Nanobody edits against a TNF alpha-induced protein 8-like target

The surface this nanobody covers is made of helical stretches and a loop, where aromatic and aliphatic side chains lie among acidic and other polar ones. It belongs to the tumor necrosis factor alpha-induced protein 8-like protein of Hydroidolina. All structures and binding effects described here come from computer modelling, and none has been measured.

Target sequence: MSEDAELQSKTLAMRIQGKIASKMSTKGLAKQVVDGPTSDLIDDCYKIAKIYLGNKKDAEKVMKNMIKIVVKVAILSRNSVFSDDELILVRDFQKKFKTIAKTIISFYEVDFTFDAEYMIKIMGESKELLKKSVKNHLTEKSLNRIDSVYTVYSNEALLSDAFTPDSKYRSHLGNIVKGLNTLIEQGEL

Starting nanobody (VHH): EVQLQESGGGLVQAGGSLRLSCAASGSLVSTLSMGWYRQAPGKQREVVAVILPDGYTMYVDSVKGRFTISRDNAKNTVYLQMNSLKPEDTAVYYCNVFVLLSRVGDEWGKGTLVTVSS

Predicted complex (target, then binder):
Amino acid sequence: MSEDAELQSKTLAMRIQGKIASKMSTKGLAKQVVDGPTSDLIDDCYKIAKIYLGNKKDAEKVMKNMIKIVVKVAILSRNSVFSDDELILVRDFQKKFKTIAKTIISFYEVDFTFDAEYMIKIMGESKELLKKSVKNHLTEKSLNRIDSVYTVYSNEALLSDAFTPDSKYRSHLGNIVKGLNTLIEQGEL
Amino acid sequence: EVQLQESGGGLVQAGGSLRLSCAASGSLVSTLSMGWYRQAPGKQREVVAVILPDGYTMYVDSVKGRFTISRDNAKNTVYLQMNSLKPEDTAVYYCNVFVLLSRVGDEWGKGTLVTVSS
Repeated sequence: MSEDAELQSKTLAMRIQGKIASKMSTKGLAKQVVDGPTSDLIDDCYKIAKIYLGNKKDAEKVMKNMIKIVVKVAILSRNSVFSDDELILVRDFQKKFKTIAKTIISFYEVDFTFDAEYMIKIMGESKELLKKSVKNHLTEKSLNRIDSVYTVYSNEALLSDAFTPDSKYRSHLGNIVKGLNTLIEQGEL
Repeated sequence: EVQLQESGGGLVQAGGSLRLSCAASGSLVSTLSMGWYRQAPGKQREVVAVILPDGYTMYVDSVKGRFTISRDNAKNTVYLQMNSLKPEDTAVYYCNVFVLLSRVGDEWGKGTLVTVSS
């Protein structure tokens, strides 16, 4: 039946949602996101955005949007506002995000031929799952922040350059891969 | 838990073809990321091809265009079609769940030997 699968699924959902939520309250939530176990990932995403966009102001806006999205989703999760149907979308989002993480690690660490179109596809699916899960709880402005962040990191030129071994993104992508591996090993992702 | 058995290896001349099979029991390969690995004498075991649950496939550069990984969900079997074989492809080939940086576990099958003569 579904004893181990449900237990694994509940534990995974609780870990992902719970870690985001448990490190959050009003001001403290933003600080915990920045100072927590995902902070290095957020910082390296900022560094990649800064190189890609070519200016600090636009990269800081992407960083701010990312933190605001994480904080708002954590508040929703902490307050148990998701319906049963929305929880299915959240679990599907978590599964898709884990696939994206493992795919990033695979293309970075193994001599697989990089496939930007596949990355864009699965990132797009992740974006739509996230938006659907929160659309009844967040404003259109917040949904636009989600679009804005995904637009930067699912850009074809950025992805293709980032996975080129000698690219200017290489060290930052390497740090992201290291952080993603740590989260997976700790059961956080 | 999935139990895996590799077959289909043998001796083949360079330029030839072989099709390896990986029969699974216990768990459905359609729900797992599955990989073919190889280990040449004196070398570390390396992944060469992967198939994801959504059907997406990945190949290392040294085999891309020559090897094709596929899955038959009805037979719960994963295949590796190897074409244009080279002596450098000589190795024991293994099938297993594909994982990164995490251990696959200590349990590998006996594998299936592929010898490519020049």

Residues are numbered sequentially along each chain, without an antibody numbering scheme. In the starting model, the binder's CDR2 and nearby framework cover the target's loop residues Val110, Phe112, Thr113 and Asp115, along with Ser106, Phe107 and Tyr118 in helices. CDR3 lies against the target's Lys102, Ile105, Ser106, Glu109 and Asn181. Every edit is made in the binder, and each mutant is compared with the parent sequence, meaning the best design up to that point.

1. Would Tyr56Leu/Leu100Ile tighten or loosen the grip on the target? Prediction: loosen it greatly. In the parent sequence, Tyr56 of CDR2 hydrogen-bonds to the target's Asp115 and rests against Asp115 and Tyr118, while Leu100 of CDR3 touches the target's Lys102, Ile105 and Ser106. The mutant cannot be placed reliably on the target. Leucine lacks tyrosine's ring and hydroxyl, and isoleucine branches closer to the backbone than leucine does, so either edit could contribute. Neither is kept.

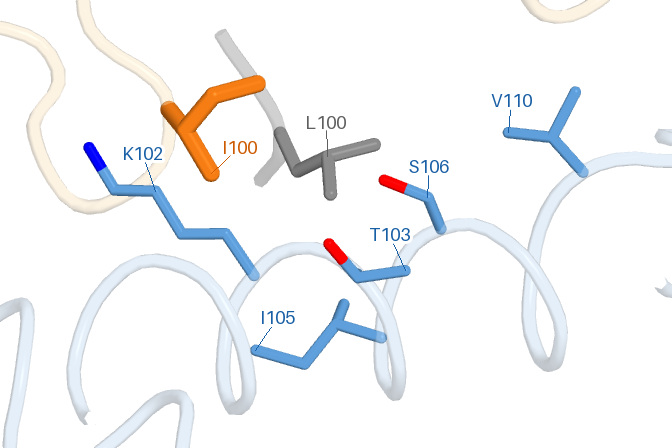
Leu100Ile overlaid on the parent's pose near target Lys102, Ile105 and Ser106, with the old side chain gray, the new one orange and target residues blue. Only one of the repeated predictions is pictured each time, with dashes for its possible hydrogen bonds; the discussion ignores those that don't recur across predictions.

2. Is there any binding benefit from Leu28Ser/Leu101Gly? Prediction: yes, a benefit. Position 28, in CDR1, has no lasting contact with the target before or after. Leu101 in CDR3 lies against the target's Glu109 and Asn181, whereas glycine only grazes Glu109, and the binder's framework Val47 gains a contact with the target's Phe112. Removing a greasy side chain from polar neighbours may let CDR3 settle better, though the edits are not tested separately. Both enter the parent sequence.

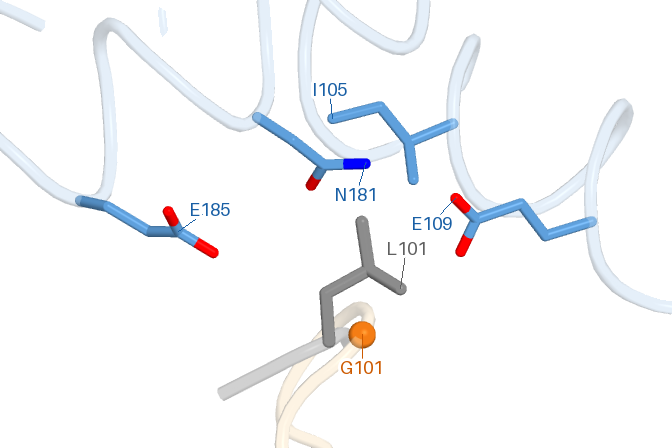
Leu101Gly beside target Ile105, Glu109, Asn181 and Glu185.

3. Does Tyr56Arg improve or worsen binding to the target? Prediction: it worsens it severely. Arginine might seem a natural partner for the target's acidic Asp115, but no dependable binding arrangement emerges. As this is a single edit, the loss traces to position 56. The likely reason is that a flexible, charged chain cannot stand in for a flat ring that both lies against the target's Tyr118 and presents a hydroxyl to Asp115. Tyr56 stays.

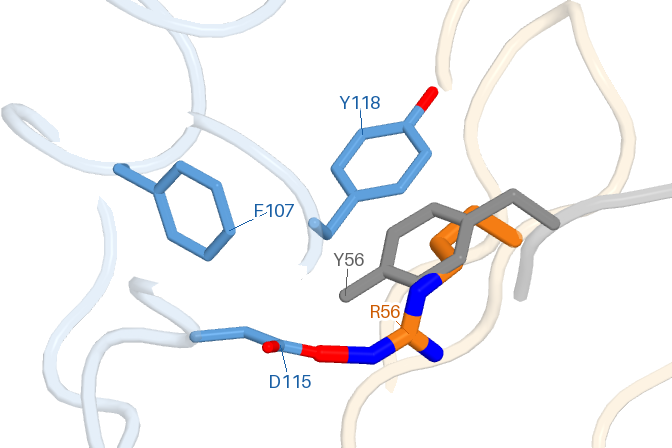
Tyr56Arg with target Phe107, Asp115 and Tyr118.

4. How does Phe98Tyr alter the way the binder recognises the target? Prediction: recognition improves. Phe98 in CDR3 sits against the target's Ser106 and Phe112. Tyrosine keeps the aromatic ring and adds a hydroxyl, and the residue now hydrogen-bonds to Ser106. That bond probably explains the gain, since a ring that already reaches a polar group can acquire a partner with little change of shape. Tyr98 joins the parent sequence.

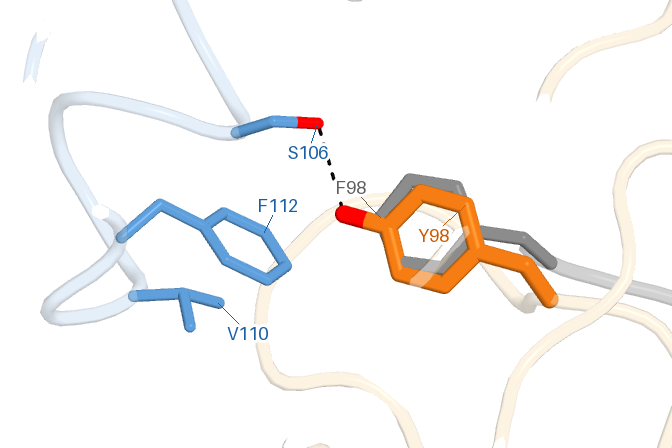
Phe98Tyr with target Ser106, Val110 and Phe112.

5. Is Tyr56Arg, now made alongside Tyr98, a gain, a loss or neutral for binding? Prediction: a large loss. This time the model does place the arginine, which forms a salt bridge with the target's Asp115 and touches Tyr118. The backbone of the binder's Gly101 also gains a hydrogen bond to the target's Ser106. However, the binder's Asp54 loses its hydrogen bond to Tyr118, Met58 its contact with Ser106, and Leu100 its contact with Ile105. The salt bridge apparently cannot make up for a disturbed fit around it, and the edit is dropped.

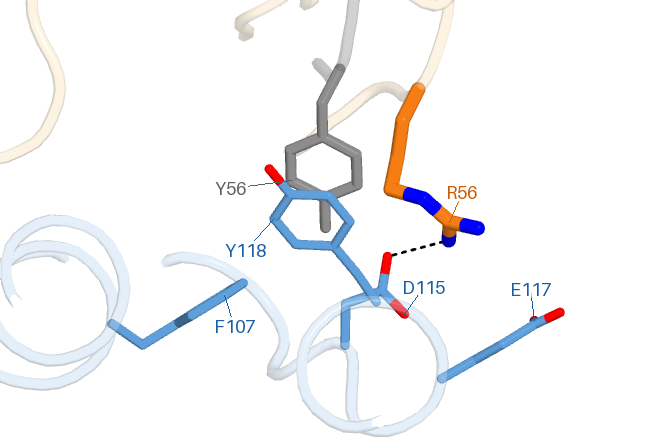
Tyr56Arg among target Phe107, Asp115, Glu117 and Tyr118.

6. Would Leu52Thr/Tyr56Arg/Gly101Ala strengthen or weaken the hold on the target? Prediction: weaken it sharply. In the parent sequence, Leu52 of CDR2 only brushes the target's Tyr118, and Gly101 skims its Ile105, Ser106, Glu109 and Val110. The mutant has no trustworthy docked position. Tyr56Arg is heavily penalised even alone, so this result says little about threonine at 52 or alanine at 101. None of the edits is retained.

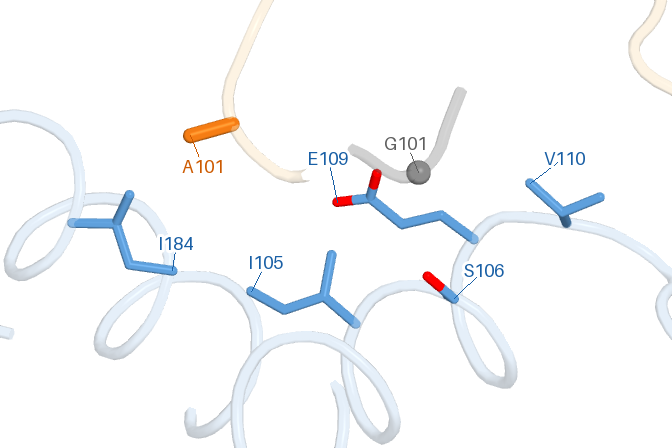
Gly101Ala laid onto the parent's pose, with target Ile105, Ser106, Glu109 and Val110.

7. Does any binding benefit come from Ser102Arg? Prediction: no benefit and no harm to speak of. The binder's Ser102, in CDR3, hydrogen-bonds to the target's Glu109 through its backbone. Arginine rests against Glu109 instead, with no salt bridge despite the opposite charges. One kind of contact seems to be traded for another of similar worth, and the parent sequence keeps serine.

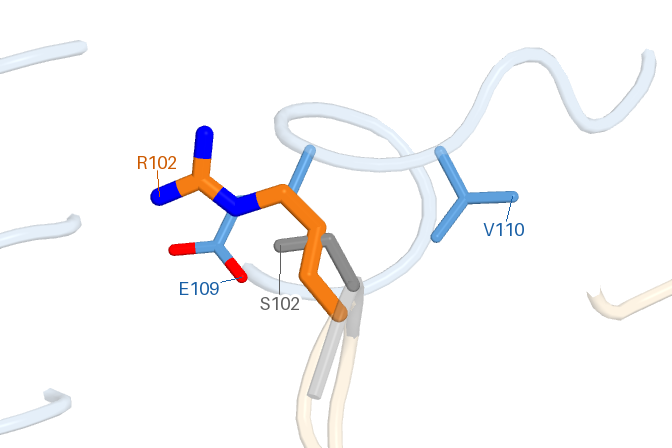
Ser102Arg next to target Glu109 and Val110.

8. Can you tell whether Met58Tyr/Ser102His improves or worsens binding? Prediction: it worsens it greatly. The parent's Met58, in CDR2, nestles against the target's Ser106, Phe107 and Phe112, and its Ser102 makes the backbone bond to Glu109. The model finds no convincing placement for the mutant. Because position 102 tolerates arginine, suspicion leans toward position 58, where a rigid ring may not fit a space that flexible methionine fills. Histidine is not cleared, however, and both edits are discarded.

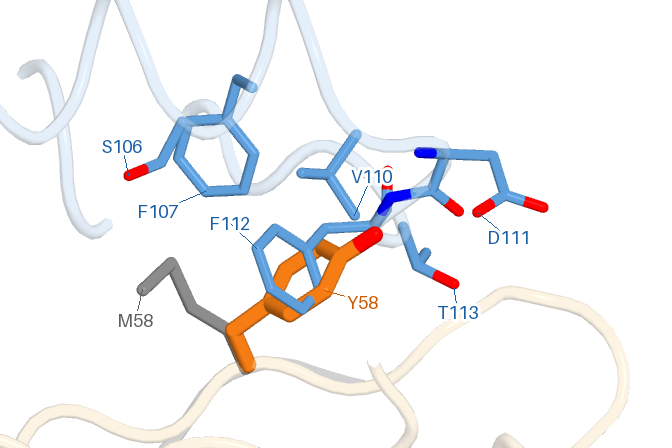
Met58Tyr superimposed on the parent's pose, with target Ser106, Phe107, Phe112 and Thr113.

9. What does Tyr98Arg/Arg103Ser do to recognition of the target? Prediction: recognition becomes far worse. Both positions are in CDR3, where Tyr98 hydrogen-bonds to the target's Ser106 and Arg103 to its Asn181. The mutant's position on the target is uncertain. Arginine lacks the ring at 98, and serine is probably too short to reach from 103, but the blame cannot be divided between them. The parent sequence stands.

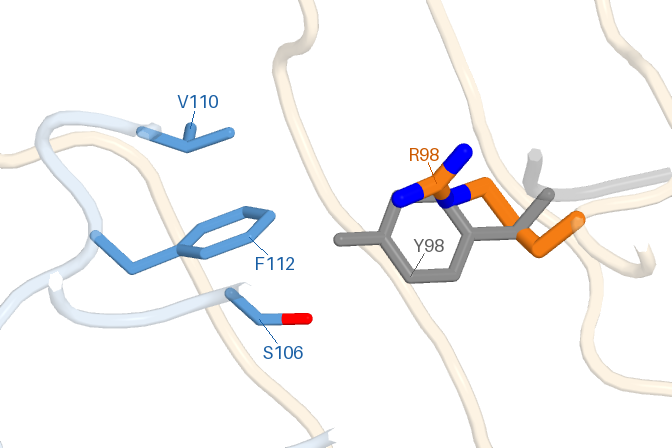
Tyr98Arg laid onto the parent's pose near target Ser106, Val110 and Phe112.

10. Should Met58Tyr/Tyr59Trp/Ser102His be labelled a gain, a loss or neutral? Prediction: a heavy loss. This repeats the edits of mutant 8 and adds one at CDR2 position 59, whose backbone hydrogen-bonds to the backbone of the target's Thr113. Again no reliable complex is modelled. Tryptophan does not rescue the other two edits, and its own effect cannot be read against them. Nothing is carried forward.

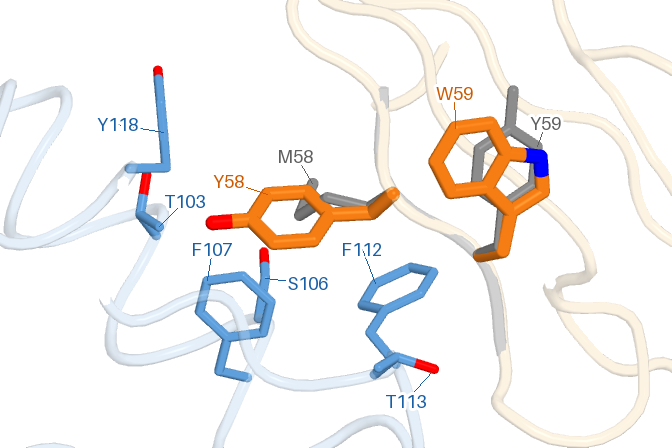
Met58Tyr/Tyr59Trp overlaid on the parent's pose, with target Phe107, Phe112, Thr113 and Tyr118.

11. Would Tyr56Thr tighten or loosen the grip? Prediction: loosen it greatly. Threonine retains a hydroxyl, yet the mutant cannot be docked with any assurance. Its short side chain presumably can neither carry that hydroxyl out to the target's Asp115 nor cover Tyr118. Taken with the arginine and leucine mutants, this suggests that the site needs tyrosine's ring and reach as well as its polarity. Tyr56 remains.

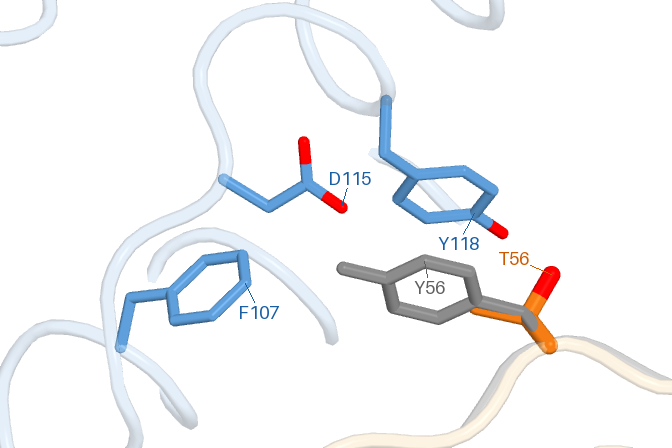
Tyr56Thr set onto the parent's pose beside target Phe107, Asp115 and Tyr118.

12. Is anything gained in binding from Leu52Tyr/Ser102Lys? Prediction: nothing, and the pair is a serious liability. The parent's Leu52 makes only glancing contact with the target's Tyr118, and its Ser102 bonds to Glu109 through the backbone. The mutant yields no credible bound arrangement. Lysine resembles the arginine tolerated at 102, so crowding by a ring at 52 is the more plausible cause, though it is not isolated. Neither edit is adopted.

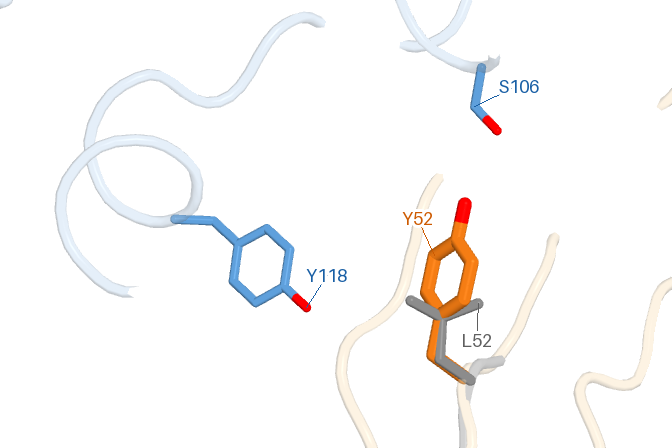
Leu52Tyr overlaid on the parent's pose near target Ser106 and Tyr118.

13. Can you tell whether Tyr59Arg/Leu100Phe/Ser102Thr improves or worsens binding to the target? Prediction: it improves it. The binder's Arg59 keeps the backbone bond with the target's Thr113, and Thr102 keeps the one to Glu109. Phe100 touches the target's Lys102 and Ile105, as leucine does, and also reaches Ile184. Elsewhere, the binder's Gly101 gains a backbone hydrogen bond to Ser106, while Met58 loses contact with that residue. Fuller coverage of a nonpolar patch by the ring is a reasonable explanation, but the credit belongs to the edits as a set. All three enter the parent sequence.

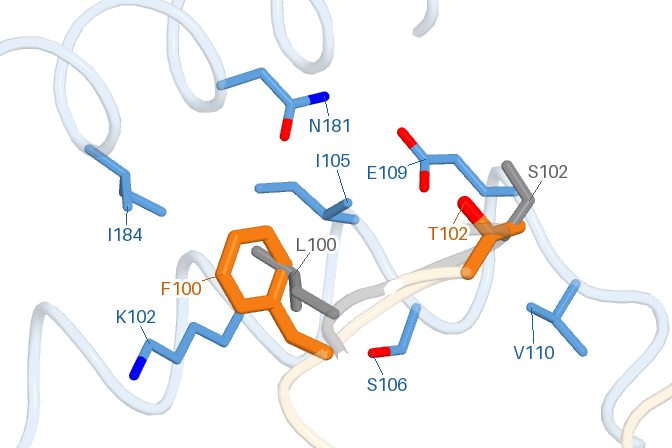
Leu100Phe/Ser102Thr with target Lys102, Ile105, Glu109 and Ile184.

14. How is recognition of the target affected by Met58Gly/Arg59Gly/Phe100Met? Prediction: it worsens drastically. The mutant has no well-defined place on the target. Glycine at 58 removes the side chain lying against the target's Phe107 and Phe112, and consecutive glycines may slacken the backbone that pairs with Thr113. Methionine at 100 also replaces the ring that touches Lys102, Ile105 and Ile184. Any of these could matter, and none is kept.

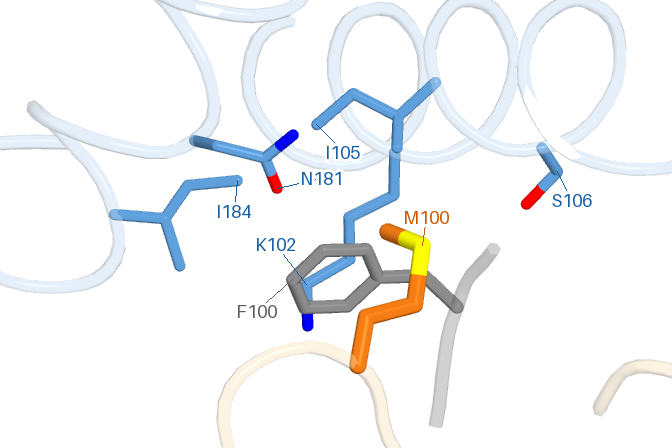
Phe100Met laid onto the parent's pose among target Lys102, Ile105 and Ile184.

15. Gain, loss or neutral: which describes Phe100Asp/Gly101Leu/Arg103Asn? Prediction: a large loss. Asp100 only skims the target's Lys102, Ile105, Ser106 and Asn181. Leu101 leans on Glu109 and Val110, but glycine's backbone bond to Ser106 is gone. Asn103 makes no lasting contact, whereas Arg103 has a salt bridge with the target's Glu109 and a hydrogen bond to Asn181. The binder's Thr102 also loses its bond to Glu109, although Met58 regains contact with Ser106. The combined damage to CDR3's polar contacts probably accounts for the result, and the parent sequence is unchanged.

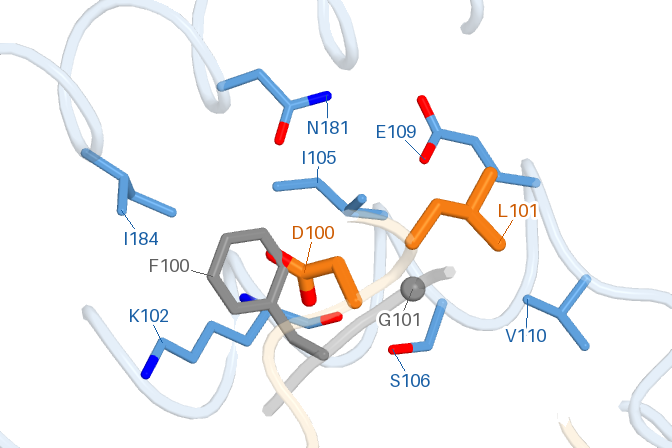
Phe100Asp/Gly101Leu with target Lys102, Ile105, Ser106, Glu109 and Val110.

16. Would Asp54Trp/Phe100Asp firm up or relax the hold on the target? Prediction: neither, most likely. Trp54 in CDR2 hydrogen-bonds to the target's Tyr118, as aspartate does, and adds a contact with the target's Thr99. Asp100 keeps only the contact with Lys102, and the binder's Thr102 and Arg103 lose their hydrogen bond and salt bridge to Glu109. Tryptophan may offset these losses, or they may cost less than they appear to, and the contacts do not settle which. Neither edit is taken up.

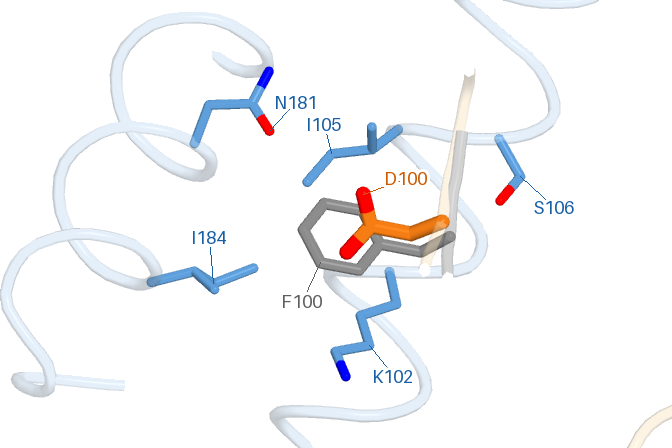
Phe100Asp near target Lys102, Ile105 and Ile184.

17. Is there a binding benefit from Leu52Gln/Arg103Leu? Prediction: none, and the pair is a liability. Gln52 turns a faint contact with the target's Tyr118 into a hydrogen bond. Leu103, however, has no consistent contact with the target, giving up arginine's salt bridge to Glu109 and hydrogen bond to Asn181. That loss plausibly outweighs the new bond, as an uncharged, greasy side chain offers little to these polar partners. The edits are not kept.

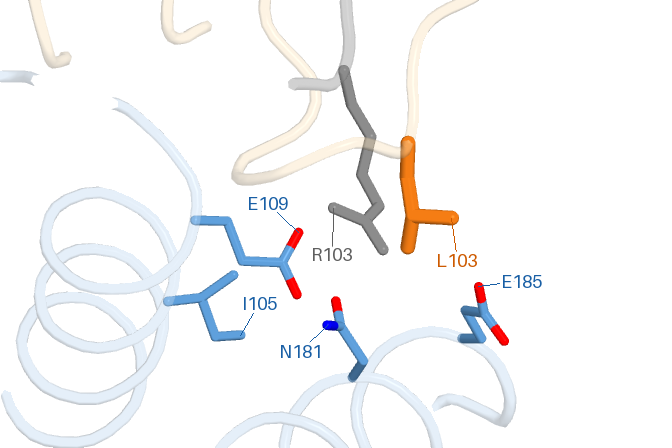
Arg103Leu with target Ile105, Glu109, Asn181 and Glu185.

The best design overall is mutant 13, which carries Leu28Ser/Tyr59Arg/Phe98Tyr/Leu100Phe/Leu101Gly/Ser102Thr relative to the start. It is predicted to bind far better than the starting nanobody, and its interface is modelled with confidence.

Final sequence: EVQLQESGGGLVQAGGSLRLSCAASGSSVSTLSMGWYRQAPGKQREVVAVILPDGYTMRVDSVKGRFTISRDNAKNTVYLQMNSLKPEDTAVYYCNVYVFGTRVGDEWGKGTLVTVSS

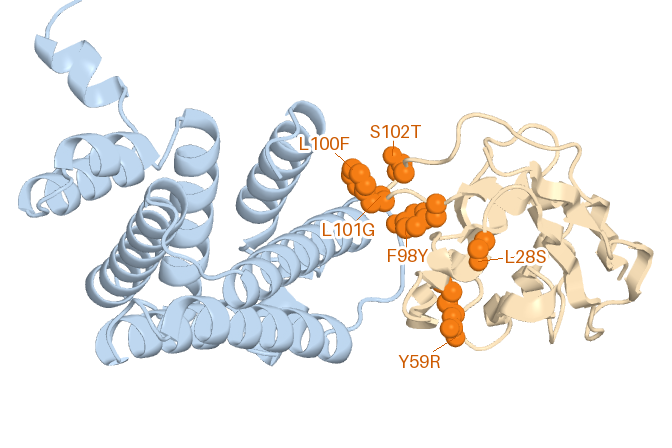
The whole final complex, with the target pale blue, the binder pale orange and side chains that differ from the start shown as orange spheres.

What does this target want from a binder? The predictions most clearly favor tyrosine at binder position 56, against the target's Asp115 and Tyr118, and tyrosine at 98, bonding to Ser106 and touching Phe112. They also favor keeping flexible, nonpolar Met58 against the target's Phe107 and Phe112, although it is only ever changed alongside other residues. The binder's Val47 and Val50 help cover Phe112, while positions 59 and 61 pair backbone to backbone with the target's Thr113 and Asp111.

In CDR3, the predictions favor glycine at 101 and arginine at 103, the latter reaching the target's Glu109 and Asn181. Phenylalanine at 100 suits the patch formed by the target's Lys102, Ile105 and Ile184, but the neutral result of mutant 16 suggests that it is not indispensable. These preferences all rest on combined edits. Position 102 accepts serine, threonine or arginine, and 54 may have room for tryptophan.

The predictions argue against replacing Tyr56, even with a residue able to form a salt bridge. More tentatively, they argue against tyrosine at 52 or 58, consecutive glycines at 58 and 59, and short or nonpolar side chains at 103.